# Side-chain replacements in a minibinder against a type-4 uracil-DNA glycosylase

An arginine stood out at the binding site on the target, a type-4 uracil-DNA glycosylase from Nitrosomonas, because the starting 73-residue minibinder met it with a run of backbone hydrogen bonds. All structures and binding effects described here were computed, and none was measured.

Target sequence: MNTRRRQILNELNLLPAWYFRSGISNRKQPSHLKSSPSKELTSSFTPTKTLEQSKEMDQMNLDQLKLTVAHCTACPLSLTRTHTVFGTGDKNATWLFVGEGPGAREDETGEPFVGQAGKLLDQMLSAIKLSREHQVFITNIVKCRPPNNRNPTAYEAKQCEPFLTRQIALIKPKLIIALGKVAAQNLLKCDSSISSLRGKAHDYSGTPLIVTYHPAYLLRFLPDKAKAWKDLCLAQSIMKSLT

Starting binder: MDELDKALQDPENVADAFEEWLHSSNDGSDDLYEHIMRAVDSNPELFEKTLEKMSPEDQERRKYALEQYRKSQ

Here is the predicted structure of the unmutated complex.
């Protein structure tokens, strides 16, 4: 059996839930965020200390939290990642950008948004006179790369959620920007589309939140860059009113 | 024919695969993308059935993706 054939068979075991709707499985079709993990990954994984971690997190500073994330084994993504991706930026940022999760380049480096989507994010920041180094912090819903570029499952996002909650509590941003459907739906606890969530301010525990498209989506459908620009202009207007 | 290619003969599965790919945050080379594009490029009827129940805006996004794929071949 050649290496390419083995890789394809492994990818089938990691396909999203729609694959099982085709009659290969009798499972109900949950959200698109759920994966169909391999038996080996699921059967060998035992999560530990997820609830107890949230109590200990209330006492951590950002540096301690970063170390905790670096060694996390709370969900099955720990079995397949190379590096966790905590986030980067100003510890006192007024802008918090939240994406979905690490890609291949981010997994290799441990830094968020360093691939092609990250380069577009830098251009978007520059267009509104921001940069990663000043007043900005960037992170994701999940800190570990899902295998084969799939979306994280609801379970994986839930297990990783205490880290983001603590990051927000520590950074105390004035404005949160949700990048894409997964980030928006997890932060707002909804199943709404980006189209219905864009164009208005939402509330995250007293902090304004703006939803826009993920840069990876914009690379796949360039015409929506104009809509993303409009969302960033709204975000600037809101930030100006807060400062 | 592998299991992914077999699954992508059903318009409902193609629609779900498009949604997963289009809104994925990962920007690397994407095996799912290539499987989707091969399936719909080789079978115009499958593609038309996939689009039938979508809004005009959602159809535009999927047609744009196929157009870009054909330009890259």
């Amino acid at each position: 059996m050649n290496t390419r054939r083995r890789q394809i068979l492994n990818e089938l075991n990691l396909l999203p839930a729609w694959y099982f709707r085709s009659g290969i499985s009798n499972r109900k079709q949950p959200s698109h965020l759920k994966s169909s993990p391999s038996k080996e990954l699921t059967s060998s994984f035992t999560p530990t200390k997820t609830l107890e971690q949230s109590k200990e997190m209330d006492q951590m500073n950002l540096d301690q939290l970063k170390l905790t994330v670096a060694h996390c084994t709370a969900c099955p993504l720990s079995l397949t990642r190379t590096h966790t991706v905590f986030g980067t930026g100003d510890k006192n940022a007024t802008w918090l950008f939240v994406g979905e999760g690490p890609g291949a380049r981010e997994d290799e480096t441990g830094e968020p948004f360093v691939g092609q989507a990250g380069k577009l994010l830098d251009q978007m920041l520059s267009a509104i006179k921001l940069s990663r180094e000043h007043q900005v912090f960037i992170t994701n819903i999940v800190k570990c790369r899902p295998p084969n570029n799939r979306n994280p499952t609801a379970y994986e996002a839930k297990q990783c959620e205490p880290f983001l909650t603590r990051q927000i509590a520590l950074i105390k941003p004035k404005l949160i920007i949700a990048l894409g459907k997964v980030a928006a739906q997890n932060l707002l606890k909804c199943d709404s589309s980006i189209s219905s969530l864009r164009g208005k301010a939402h509330d995250y525990s007293g902090t304004p939140l703006i939803v826009t498209y993920h840069p990876a989506y914009l690379l796949r459908f360039l015409p929506d860059k104009a809509k993303a620009w409009k969302d960033l202009c709204l975000a600037q207007s809101i930030m100006k009113s807060l400062t | 024919m592998d299991e992914l290619d077999k699954a992508l003969q059903d318009p409902e599965n193609v629609a779900d695969a498009f949604e997963e790919w289009l809104h994925s945050s990962n920007d690397g080379s994407d095996d799912l993308y290539e499987h989707i594009m091969r399936a719909v490029d080789s079978n115009p009827e499958l593609f038309e059935k996939t689009l039938e129940k979508m809004s005009p805006e959602d159809q535009e996004r999927r047609k744009y993706a196929l157009e870009q794929y054909r330009k890259s071949q």

That arginine, target R220, faced the end of binder helix 2 and the following loop. Binder helices 1 to 3 gathered around target W18, while helix 5 lay against target Y217, F221 and P223. Each mutant was compared with the template, the best design up to that point.

## N13S and W21Y

The N13S/W21Y mutant seemed, in the model, to bind far less strongly than the template. In helix 2, binder N13 had rested against target W18 and S22, and binder W21 had lain against target R220 while hydrogen-bonding to it through the backbone. Both replacements were smaller and may have reduced packing, but the mutant could not be placed reliably.

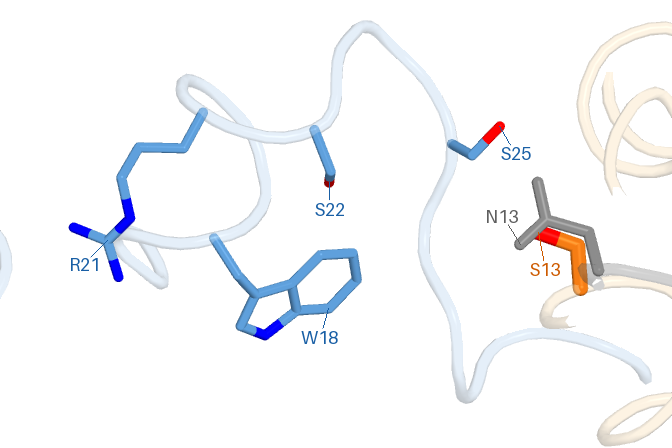
N13S near target W18, R21 and S22, with the old side chain gray, the new one orange and target residues blue. These views use one predicted model apiece and draw its polar contacts as dashes; some don't hold up in repeat predictions, and the text doesn't count them.

## S24E and E60I

Adding S24E and E60I was predicted to make binding much weaker. Binder loop residue S24 had hydrogen-bonded to target N149 and R220, and binder E60 in helix 5 had contacted target F221. No dependable complex emerged, leaving it unclear whether the larger, charged loop residue or the branched helix residue was responsible.

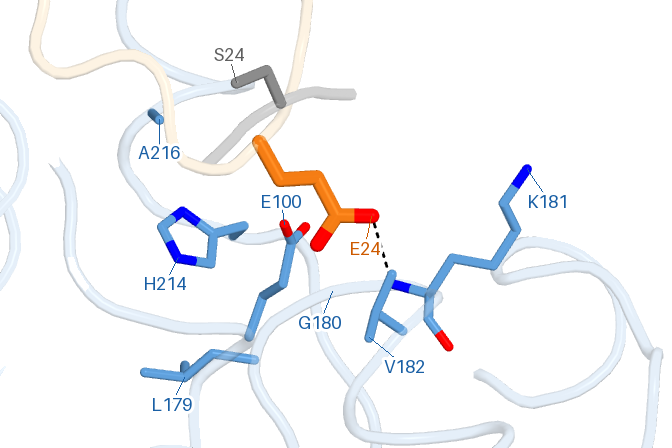
S24E with target E100, K181 and H214.

## L4Y and H23K

Carrying L4Y and H23K, the binder was expected to engage the target far less readily. Binder L4 in helix 1 had leaned on target W18, and binder H23 in helix 2 on target Y217. Both aromatic contacts may have been disturbed, although the modelled placement was too uncertain to tell.

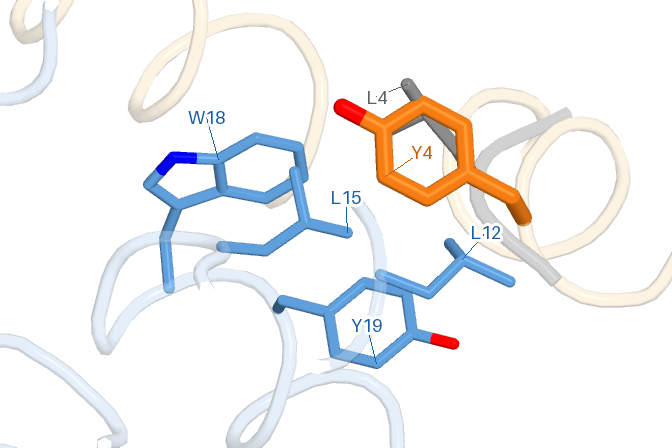
L4Y, overlaid on the template's pose, with target L15, W18 and Y19.

## E20F

Once E20F was made, the predicted grip was far looser than the template's. Binder E20 in helix 2 had hydrogen-bonded to the backbone of target N151. The mutant found no convincing position, perhaps because a rigid aromatic ring fitted poorly where a flexible polar side chain had been.

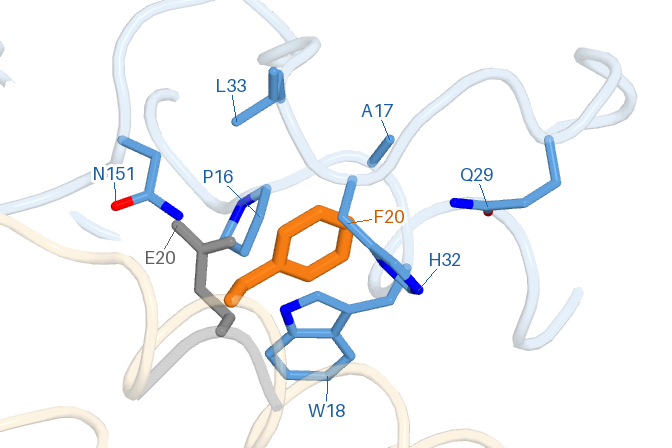
E20F, overlaid on the template's pose, with target P16, W18 and N151.

## N26Q

The N26Q mutant appeared to match the template in predicted binding. Binder loop residue N26 had hydrogen-bonded to target N149 and R220, whereas the longer glutamine settled against target G103. Binder E20 also switched its hydrogen bond from target N151 to W18. The new contacts may have offset the losses, and the template was kept.

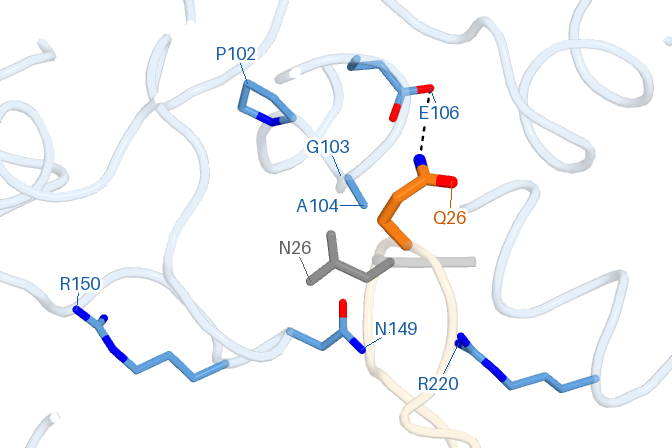
N26Q with target G103, N149 and R220.

## E20K

Adding E20K tightened predicted binding, and this mutant became the template. Binder residue 20 left target N151, hydrogen-bonded to the backbone of target E11 and packed against target E11 and L12. The binder shifted, giving up the salt bridges from its E12 and D16 to target R21 and the contact of D16 with target W18. Lysine's reach and positive charge may have suited this new position, though it formed no salt bridge there.

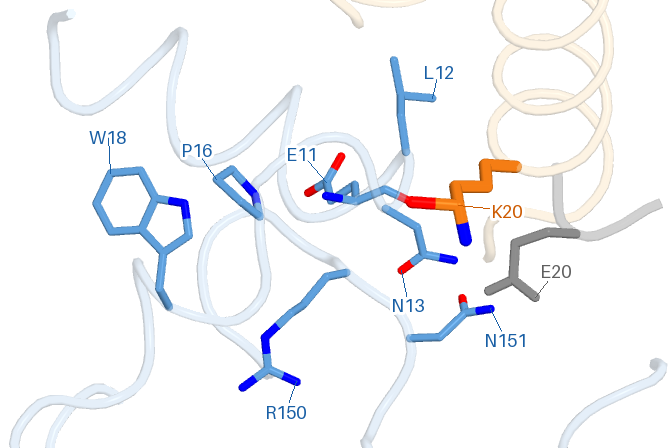
E20K with target E11, L12 and N151.

## S29N

With S29N, the binder engaged the target less readily in the model. Binder loop residue S29 had had no stable partner, and asparagine only grazed target N149. The binder moved, and its E57 no longer lay near the like-charged target D224. These contacts did not explain the decline.

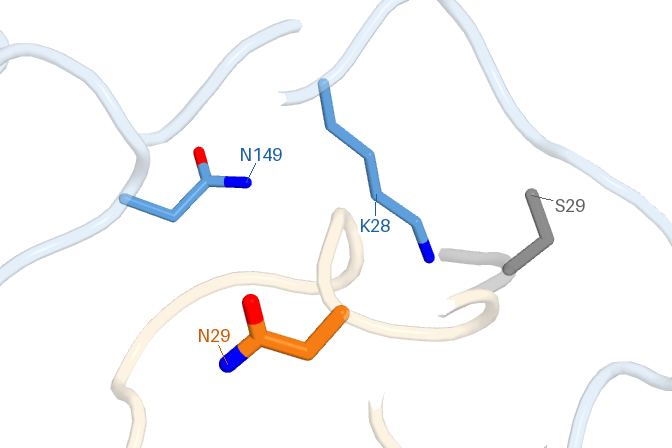
S29N, with the old binder overlaid on the new pose, near target K28 and N149.

## A17W, W21I and S25V

Once A17W, W21I and S25V were made, the computed grip loosened greatly. Binder A17 in helix 2 had brushed target L12, binder W21 had lain against target R220, and binder loop residue S25 had hydrogen-bonded to target E100. Added bulk, a lost ring or a lost hydroxyl could each have mattered, but no reliable structure was obtained.

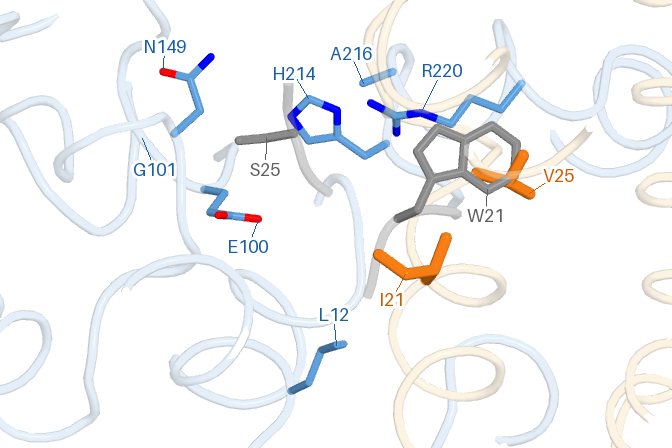
S25V and W21I, overlaid on the template's pose, with target E100, H214 and R220.

## K20Y and Y64F

The K20Y/Y64F mutant seemed to bind far less strongly in the model. Binder Y20 still reached target E11 and L12 and added a hydrogen bond to target N151. In helix 5, binder F64 retained the tyrosine's packing on target F221 and P223. Binder D27, however, lost its hold on target G115, Q116 and A117. The ring at position 20 may have disturbed the nearby loop, although its effect was not isolated.

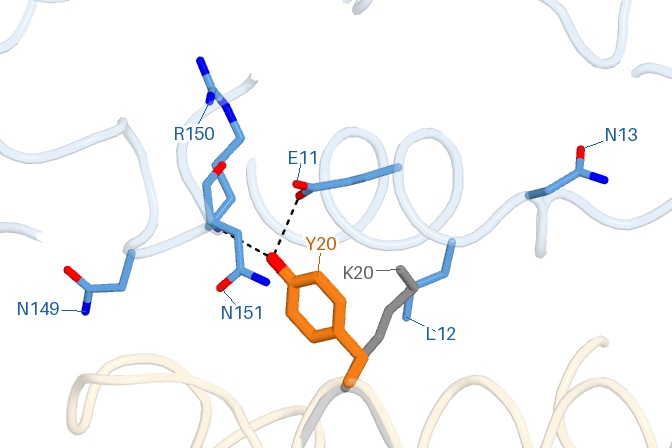
K20Y with target E11, L12 and N151.

## S25G and R62F

Adding S25G and R62F was predicted to make binding tighter, and both passed into the template. Binder S25 had packed against and hydrogen-bonded to target E100, while glycine bonded through its backbone to both target E100 and H214. Binder position 62 in helix 5 made no lasting contact in either form. Binder E57 traded a salt bridge with target K227 for a hydrogen bond to target S195, and binder N26 lost a hydrogen bond to target N149. Glycine plausibly let the loop sit closer, but R62F may have contributed indirectly.

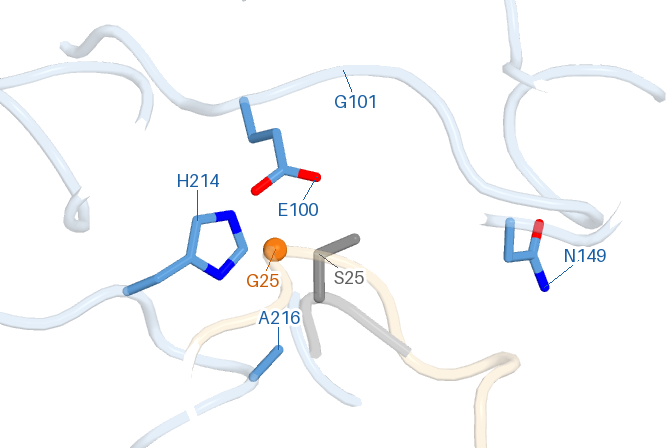
S25G with target E100, G101 and H214.

## E60W

Bearing E60W, the binder was predicted to associate far less readily. Binder E60 had rested on target F221, but tryptophan lay against target D224, and the binder shifted. The indole was perhaps too large for the spot glutamate had occupied.

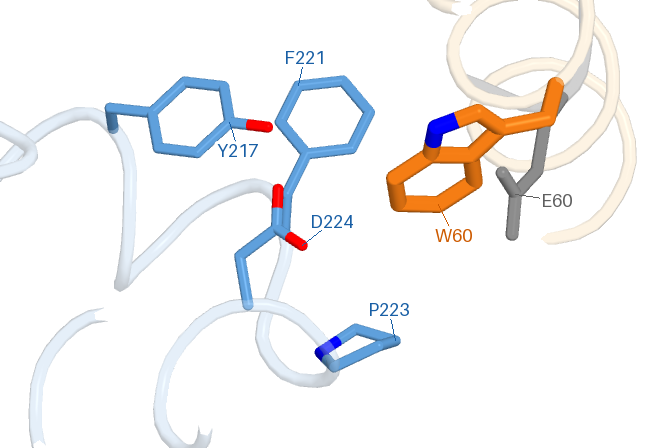
E60W with target F221, P223 and D224.

## F18Q

After F18Q, the modelled grip was about as tight as that of the template, which was retained. Neither side chain at this binder helix 2 position touched the target consistently, which probably explained the indifference.

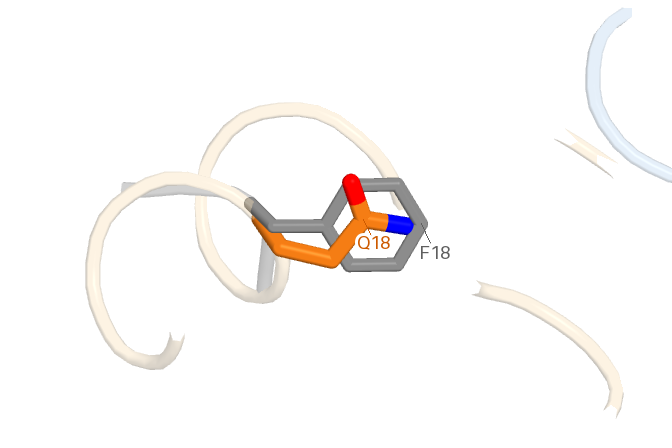
F18Q, with no target residue close enough to be drawn.

## A17L, D27V and G28Y

The A17L/D27V/G28Y mutant looked weaker than the template in predicted binding. Binder D27 had hydrogen-bonded to the backbone of target Q116 and A117, despite the like charge of nearby target E106. Valine only skimmed target R220, and the binder moved. Binder position 17 stayed clear of the target, and position 28 still just brushed target N149. Losing the aspartate's bonds was one possible cause.

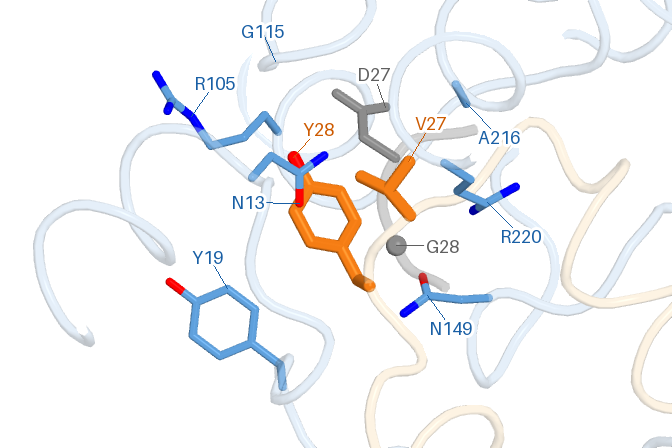
D27V and G28Y with target G115, N149 and R220.

## G25Y, R61Y and Y64M

Adding G25Y, R61Y and Y64M was expected to weaken binding sharply. Binder G25 had bonded to target E100 and H214. In helix 5, binder R61 had hydrogen-bonded to target Y217 and paired with target D224, and binder Y64 had covered target F221 and P223. The mutant had no trustworthy placement, so loop crowding could not be distinguished from loss of the positive charge or the ring at 64.

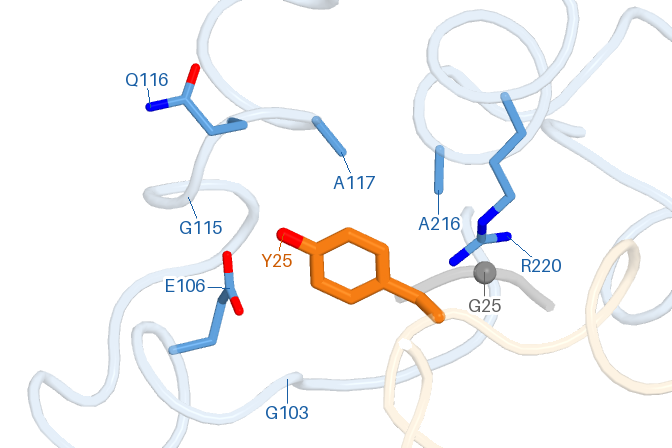
G25Y, overlaid on the template's pose, with target G103, Q116 and R220.

## K20E and G25S

With K20E and G25S, both reversions, the binder engaged the target far less readily in the model. Binder K20 had by now only skirted target N13 and N151, and glutamate's contacts were similarly faint. Binder S25 hydrogen-bonded to target E100 but merely packed on target H214, without glycine's bond to it. The binder shifted, recovering contacts with target W18 and R21. The lost backbone bond may have outweighed these gains.

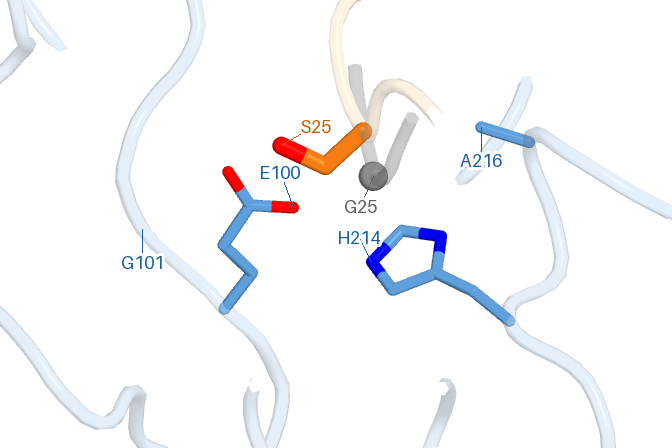
G25S with target E100, G101 and H214.

## L4F, W21Y and S24Y

Once L4F, W21Y and S24Y were made, the predicted grip was looser. Binder L4 had grazed target I8 and L12, whereas phenylalanine packed on target L9. Binder Y21 preserved the tryptophan's contacts with target R220, and binder R61 gained packing on target Y217. Binder Y24 kept its backbone bond to target R220 but only rested on target N151, to which serine had hydrogen-bonded. That exchange may have been costly.

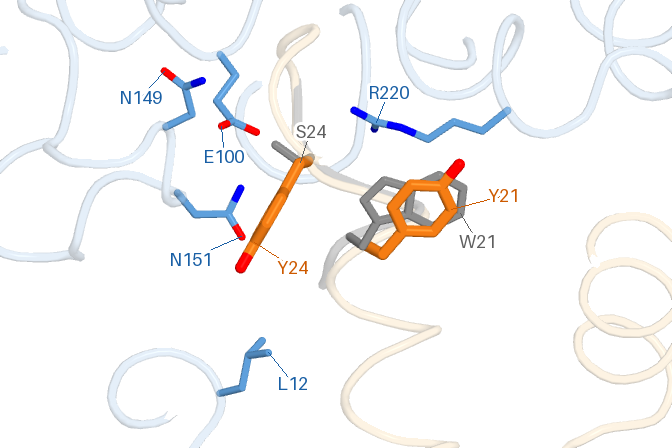
S24Y and W21Y with target N149, N151 and R220.

## K20E, S29N and E34L

The K20E/S29N/E34L mutant seemed to bind more strongly in the model and became the template. Binder E20 lightly touched target L15 and N151, binder N29 brushed target N148 and N149, and position 34 in binder helix 3 stayed off the interface. The binder shifted, restoring its N13 contact with target W18 and its D16 salt bridge to target R21. The gain may have come from this repositioning, and no single replacement could be credited. K20E had also been present in the mutant with G25S, which strengthened the case for glycine at 25.

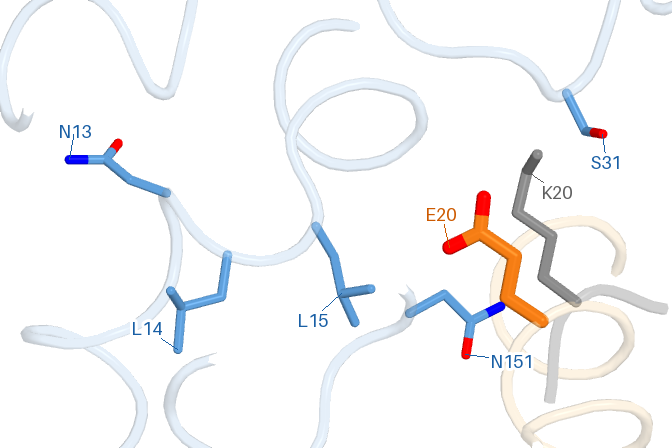
K20E with target N13, L15 and N151.

## The resulting design

This mutant was the best overall, with a confidently modelled interface and far better predicted binding than the starting binder. It carried S25G, S29N, E34L and R62F, with position 20 back to glutamate.

Final binder: MDELDKALQDPENVADAFEEWLHSGNDGNDDLYLHIMRAVDSNPELFEKTLEKMSPEDQERFKYALEQYRKSQ

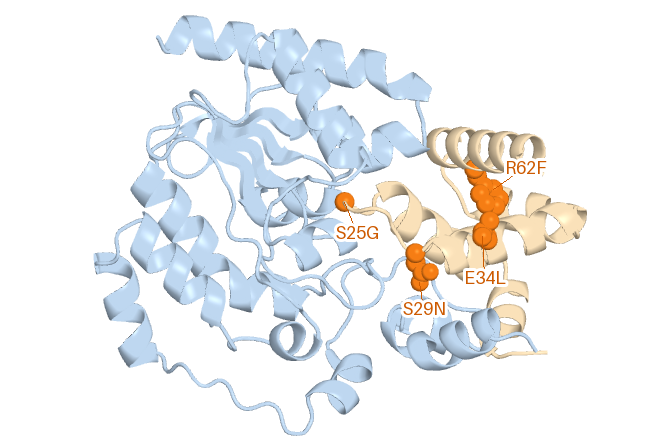
The final complex, with the target pale blue, the binder pale orange and side chains differing from the start as orange spheres.

## What the target favored

The predictions favored a compact binder loop presenting its backbone to target R220, E100, H214 and N149. Glycine suited position 25, with small or polar residues around it at S24, N26 and D27, although glutamine was tolerated at 26. Just before the loop, an aromatic residue at 21 packed on target R220, and L22 and H23 on target Y217.

On one flank, binder L4, A7, N13, A17 and L32 enclosed target W18, while acidic E12 and D16 paired with target R21. Binder E19 paired with target K181. On the other flank, the favored arrangement had positively charged binder R61 reaching target Y217 and D224, E57 bonding to target S195, and E60 and aromatic Y64 resting on target F221.

The predictions argued against phenylalanine at binder position 20 and tryptophan at 60. Bulkier loop residues at 24, 25, 27 and 28 were also suspect, though tested only in combination. Lysine at 20 and asparagine at 29 each appeared in both gains and losses, so their value probably depended on the rest of the binder.